# Reading the interface of a minibinder against a Pseudomonas DUF6966 protein

The target, a DUF6966 domain-containing protein from Pseudomonas: MNNYESAVLVLEEMATLLDMAGIRDWAEGLRRVGSYSESEATVLYSAVLRMYGGSGSLSDIVLYHDGKLLKAENDRFDELRSKLYLICR

The starting minibinder, 93 residues long: FVREMRGFFRYVERQRRALARLLARARREGAPRERVMRYIRGLRRVERWRRMVVRLLRRGTRASLDDALYLAEAFMRKGLIELRDDIEEELRR

Computed backbone of the complex, before any changes:
Amino acid sequence: MNNYESAVLVLEEMATLLDMAGIRDWAEGLRRVGSYSESEATVLYSAVLRMYGGSGSLSDIVLYHDGKLLKAENDRFDELRSKLYLICR
Amino acid sequence: FVREMRGFFRYVERQRRALARLLARARREGAPRERVMRYIRGLRRVERWRRMVVRLLRRGTRASLDDALYLAEAFMRKGLIELRDDIEEELRR
């Protein structure tokens, strides 16, 4: 599986976790970025990297549901977030 | 528990100091605005996570203390991945 394919799959799994936590705006944003074609991979990588640098960035997200911390989901989300950064840098 | 929390607060202070030095140097050297903003955002993130852990410690229930430990360890593991190389280089100075 190439880097583009890996990034798209990671983006979708992250978006699913965000939906579980009710963070719909971020989930929609990740899916939109994941809809870039393979020929647009450089645009996809650039868009992803911008998400790590803003106030309220991807790195600030902690997953809750009904006020409870989703520890297993956060562990997975953290793993995916790190993998995505390394794919796109 | 107390040992782990002391370790977290020491870690947080080290990251804060390193980022403050990186920010000051970046400003002096006229670094690109994007890099300056990256250090500013890093400082805000460190403070946000510190406050989140402190709030849970102050709440003091068994559940909130377990959450505080989890969040402290998660932050130390992966909270600053995009800044890690810069921070580690600065700490070697």

The site on the target had roughly three parts. The first ran from the loop glycines G53 and G54 to S59 and D60, and faced R41, R45 and R48 on binder helix 2. The second was a small hydrophobic patch, target V62 and L69, covered by binder W49 and L71. The third was a largely polar helical face made of target K71, N74, D75, D78, S82 and Y85, which met binder helix 3 and the loop after it.

All structures and outcomes here were computed, with each design judged at its predicted interface, and nothing was measured. Each trial was made on the best design so far and compared with it.

## The binder loop and its flanking helices

Trial 1 combined G79E and E82R in the binder loop, and predicted affinity for the target decreased relative to the starting design. Binder G79 had only grazed target S59, while binder E82 had rested against target Y85. The variant could not be placed on the target with confidence, so there were no new contacts to read. Replacing a glycine restricts a loop's backbone, and turning glutamate into arginine reverses a charge. Either could have been responsible, and neither was kept.

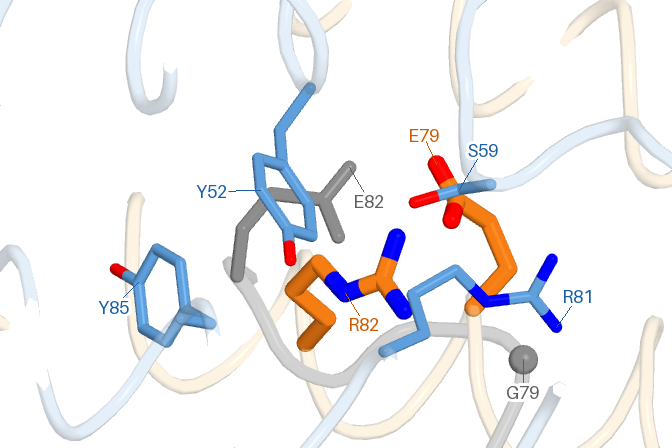
E82R and G79E, with the variant laid onto the earlier pose, showing old side chains in gray, new ones in orange and target Y52, S59, R81 and Y85 in blue. Here and below, any dashes link polar atoms that lie close in one sampled model; the text counts only contacts that most of the models share.

When introduced together in trial 2, R41M and R77K impaired predicted binding. On binder helix 2, R41 had hydrogen bonded to the backbone of target G53 and lain against both G53 and G54. On binder helix 3, R77 had formed salt bridges with target D75 and D78. Methionine cannot donate that hydrogen bond, and lysine keeps arginine's charge without its broad, forked head. With two changes and no reliable pose, however, the loss could not be assigned to either. The starting design stayed.

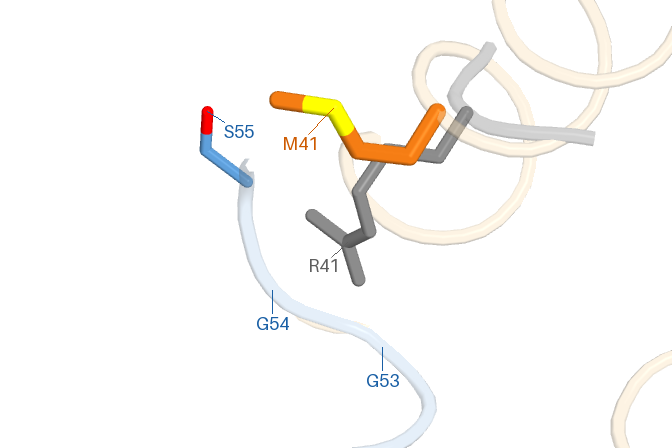
R41M beside target G53, G54 and S55.

Trial 3 tested Y70F on binder helix 3, and the computed verdict was detrimental. The tyrosine had sat among target L69, K71, N74 and D75, hydrogen bonding to the backbone of K71 and D75 and to the D75 side chain. Phenylalanine keeps the ring but lacks the hydroxyl, which suggested that polar contacts helped seat this helix. The variant's placement was too uncertain to confirm that, and it was dropped.

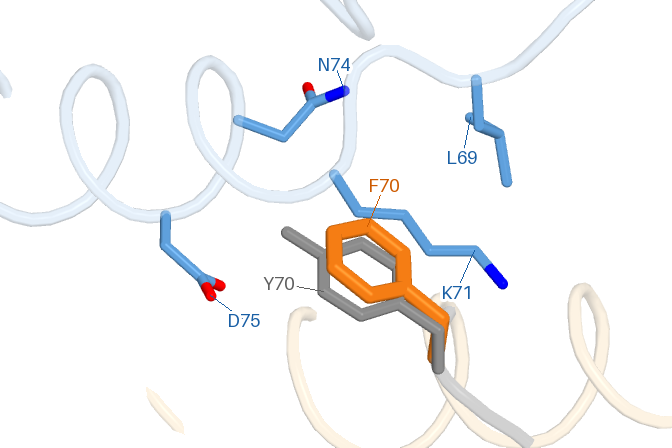
Y70F among target L69, K71, N74 and D75.

For trial 4, R41N on binder helix 2, the predicted outcome was a gain of affinity. Asparagine kept the hydrogen bond to the backbone of target G53, and its packing moved from target G53 and G54 to G54 and S55. Farther away, binder I81 and E82 both picked up contact with target Y52. A glycine-rich loop leaves its backbone accessible, and a short amide may have satisfied it with less bulk and flexibility than arginine. R41N was carried forward.

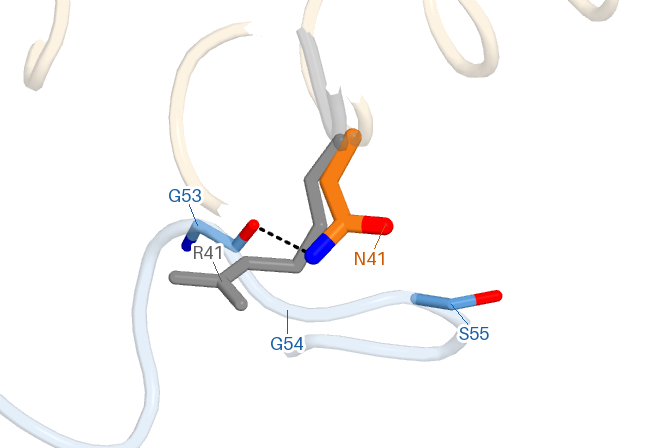
R41N next to target G53, G54 and S55.

## Helix 4 and the contacts around target K71

In trial 5, following D85Q on binder helix 4, predicted affinity was maintained at about the level of the best design so far. The aspartate had only brushed target R89, and the glutamine found no lasting partner. Removing the charge probably cost little because so little contact depended on it in this design. Binder D85 stayed.

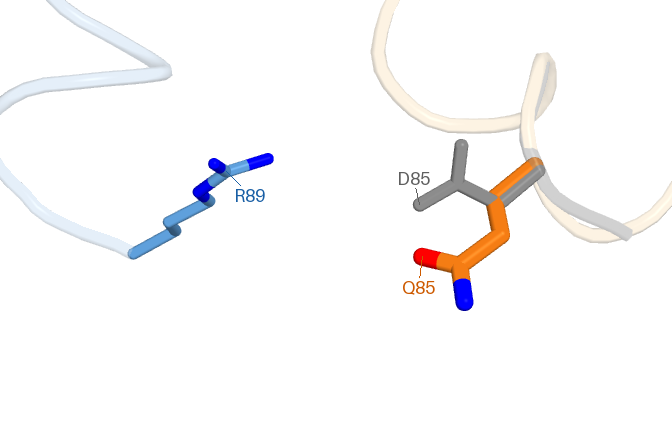
D85Q near target R89.

Trial 6 introduced R38K on binder helix 2 and D67R on helix 3, and the pair severely impaired modelled binding. Binder R38 had made marginal contact with target G53, whereas binder D67 had leaned on target L69 and formed a salt bridge with target K71. No dependable pose emerged for the variant. Placing a positive charge opposite that lysine was the more obvious suspect, but the two mutations were never separated. Both were discarded.

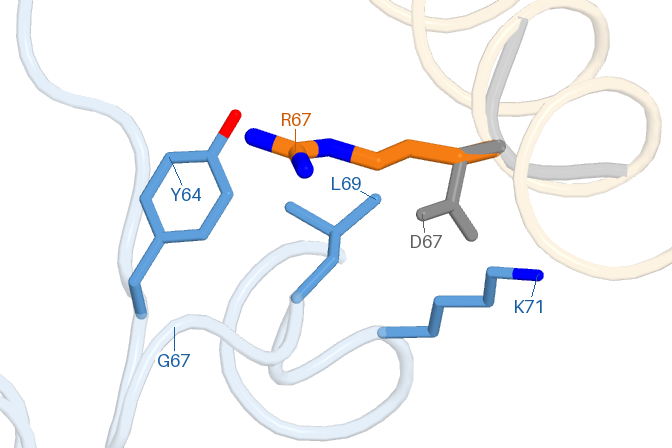
D67R, with the variant laid onto the earlier pose, near target Y64, G67, L69 and K71.

The Y70H variant of trial 7 was computed to be strongly detrimental. Binder Y70 had been nestled against target L69, K71 and N74, with hydrogen bonds to target K71 and D75. Histidine can also hydrogen bond, but its ring is smaller and more polar, and it does not reach as far. It may have reproduced neither the packing nor the bonds, though the complex was too uncertain to show this. The tyrosine was retained.

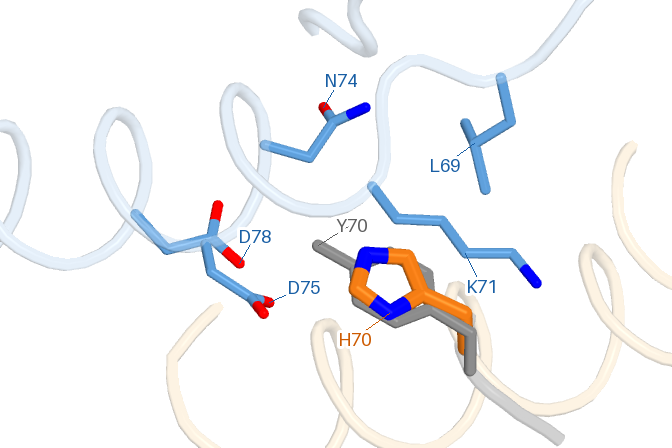
Y70H with target L69, K71, N74, D75 and D78.

## The loop facing target D78, S82 and Y85

For trial 8, K78N with E82F, the prediction was a loss of affinity. Binder K78 had lain against target D78 and S82, and the asparagine hydrogen bonded to both. Binder E82 had touched target Y52 and Y85 and hydrogen bonded to target S59, while the phenylalanine kept only Y85. Elsewhere, binder R77 regained a salt bridge to target D78, but binder N41 lost target S55 and binder I81 lost target Y52. The new polar contacts apparently did not make up for the losses, and the pair was set aside without either mutation being singled out.

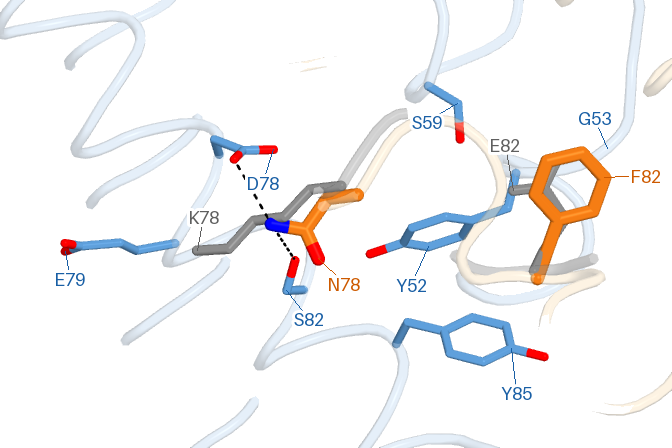
E82F and K78N with target Y52, G53, S59, D78, S82 and Y85.

After R77K and E82I in trial 9, predicted affinity decreased sharply against the best design so far. Binder R77 had been paired with target D75, and binder E82 had held its contacts with target Y52, S59 and Y85. Isoleucine has no side-chain group to bond with a serine, and its branching may have suited the loop poorly. That remained a guess, since the lysine came with it and no trustworthy pose was obtained. Neither mutation was kept.

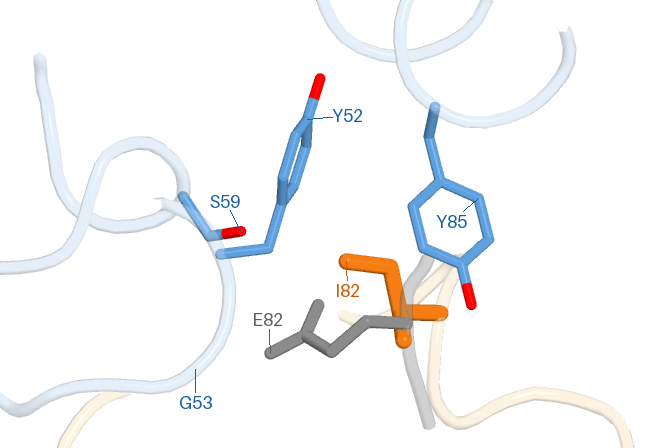
E82I near target Y52, G53, S59 and Y85.

When introduced alone in trial 10, K78G greatly improved predicted binding. The binder's lysine had rested on target D78 and S82, while the glycine hardly reached S82, so the contacts did not explain the gain. Glycine may have let the loop adopt a more comfortable shape, or removed bulk that crowded the target helix. A lysine beside an aspartate looks attractive on paper, but this one had formed no salt bridge. K78G joined R41N in the best design so far.

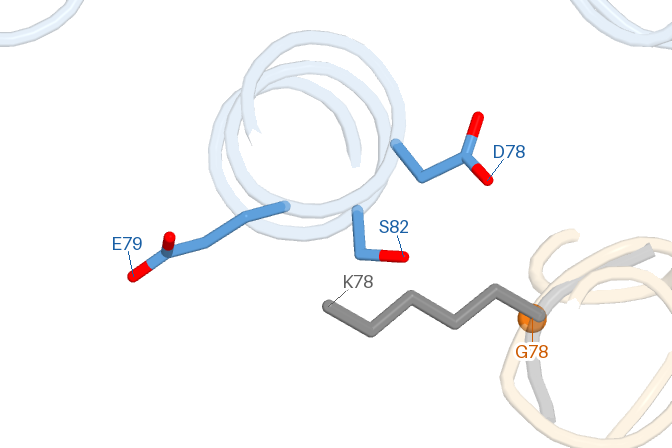
K78G opposite target D78, E79 and S82.

## Along helix 3 and into the loop

Trial 11 tested Y70F on this new background, and the computed verdict was strongly detrimental. The phenylalanine touched the same four target residues as the tyrosine: L69, K71, N74 and D75. What disappeared were the hydrogen bonds to the backbone of target K71 and D75 and to the side chains of N74 and D75. With the packing preserved, those bonds were the likely reason for the loss. The variant was not kept.

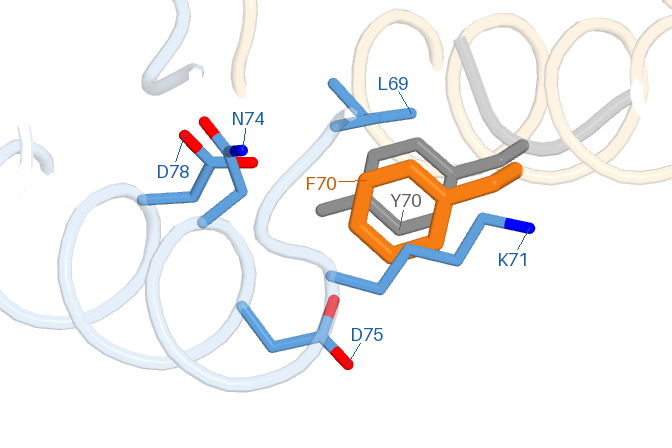
Y70F against target L69, K71, N74, D75 and D78.

For trial 12, Y70F together with A74L, the predicted outcome was a gain of affinity. Binder F70 again kept the packing without the hydrogen bonds. One helical turn along, binder A74 had scarcely reached target D78, and the leucine now lay against both target N74 and D78. Binder R77 gained a salt bridge to target D78, while binder L71 lost contact with target V62.

Because Y70F alone had just fared badly on the same background, the rescue could be credited to A74L. The leucine probably filled space that alanine had left open, since even polar side chains offer carbon surfaces to pack against. It was never tried alongside the tyrosine, so nothing showed that phenylalanine was itself an advantage. Both mutations were carried forward.

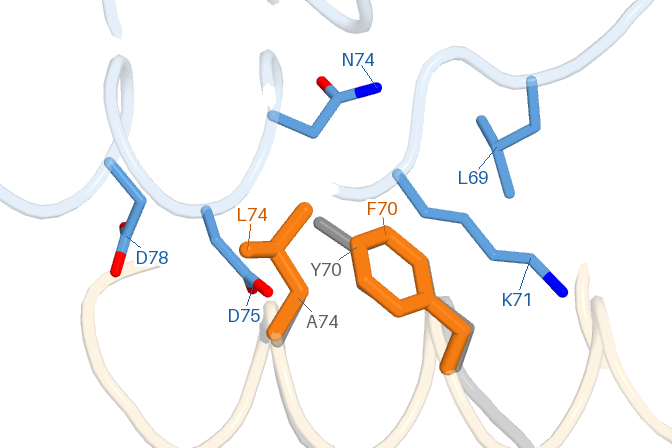
Y70F and A74L along target L69, K71, N74, D75 and D78.

With D66W on binder helix 3 in trial 13, predicted affinity decreased steeply. The aspartate had been only in fleeting reach of target K71, and the tryptophan made no stable target contact. The binder shifted its pose, losing the salt bridge from its R45 to target D60, along with the packing and backbone hydrogen bond from its E82 to target G53. Added bulk or lost charge at the edge seemed to have disturbed distant contacts. Binder D66 stayed.

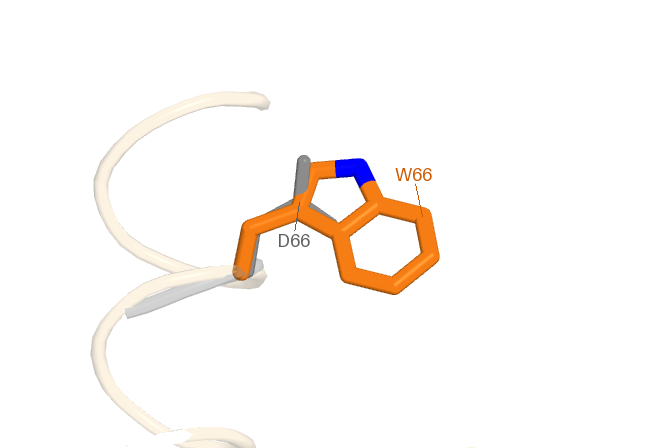
D66W, with the old binder laid onto the new pose and no target residue close enough to be drawn.

Introduced together in trial 14, A63E and E82D improved predicted binding. On binder helix 3, A63 had lacked a consistent partner, and the glutamate formed a salt bridge with target K68. In the binder loop, D82 kept the packing against target Y52 and Y85, gave up target G53 and S59, and added a hydrogen bond from its own backbone to Y85. Binder L71 recovered target V62, while binder R45 lost its salt bridge to target D60. The new charge pair, the shorter acid or both could have supplied the gain, and both were kept.

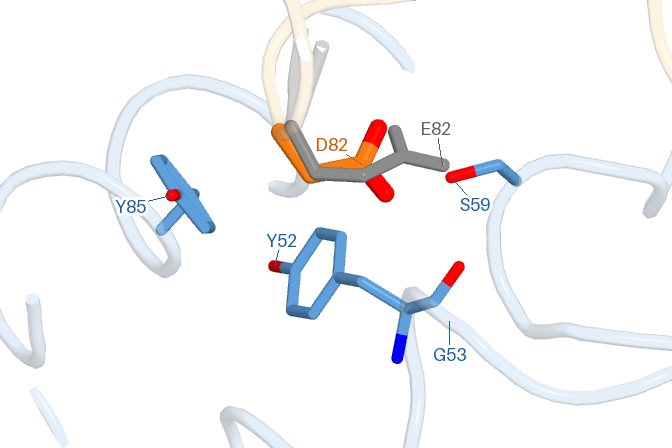
E82D with target Y52, G53, S59 and Y85.

Trial 15 placed G79Y in the binder loop, and the modelled effect was strongly detrimental. The glycine had just skimmed target S59 and D78. Tyrosine made fuller contact with S59, but binder L71 came away from target V62, and binder D82 lost its backbone hydrogen bond to target Y85. As may have happened with G79E, a large side chain probably crowded the site or denied the loop a shape open to glycine. The glycine stayed.

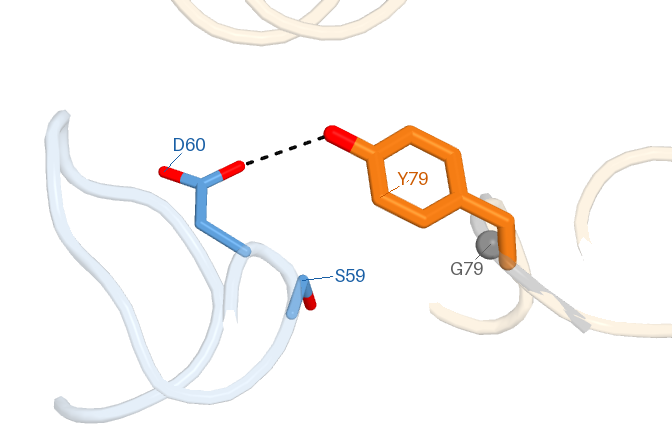
G79Y beside target S59 and D60.

For trial 16, R77N on binder helix 3, the prediction was essentially no change in affinity. Arginine had bridged to target D75 and D78, whereas asparagine made only glancing contact with D78. Exposed salt bridges often yield little net benefit because water solvates the separated charges well, which may have been the case here. The arginine was left in place.

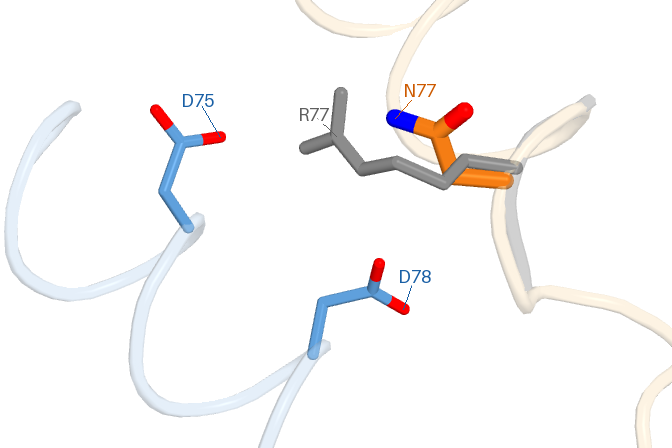
R77N near target D75 and D78.

## The interface as a whole

The best design overall came from trial 14 and carried R41N, A63E, Y70F, A74L, K78G and E82D. Its predicted binding was far better than that of the start, and its interface was modelled with confidence.

Its sequence: FVREMRGFFRYVERQRRALARLLARARREGAPRERVMRYINGLRRVERWRRMVVRLLRRGTRESLDDALFLAELFMRGGLIDLRDDIEEELRR

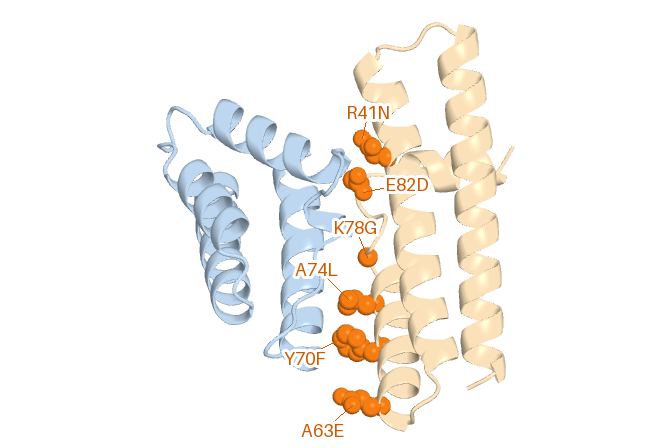
The whole final complex, with the target in pale blue, the binder in pale orange and the side chains that differ from the start as orange spheres.

On binder helix 3, the predictions favored a six-membered aromatic ring at position 70, set among target L69, K71, N74 and D75. Tyrosine was preferred while binder position 74 was alanine, and phenylalanine did well only with leucine there. Binder W49 and L71, never varied, covered the hydrophobic patch between them. Acids at binder positions 63 and 67 paired with target K68 and K71, although neither position was tested alone.

On binder helix 2, the predictions favored a short amide at position 41 for the backbone of target G53, while the untested R45 and R48 met target Y52, S59 and D60. The binder loop did best with glycines at 78 and 79, and with I81 and an acid at 82 against target Y52 and Y85. Binder R77 and D85 both formed salt bridges in the final model, the latter with target R89, yet each had tolerated a neutral amide when tested.

The predictions argued against histidine at binder position 70, removing its hydroxyl without added packing, tryptophan at 66 and large side chains at 79. On the weaker evidence of paired mutations, they also disfavored a positive charge at binder position 67 and a basic or hydrophobic residue at 82.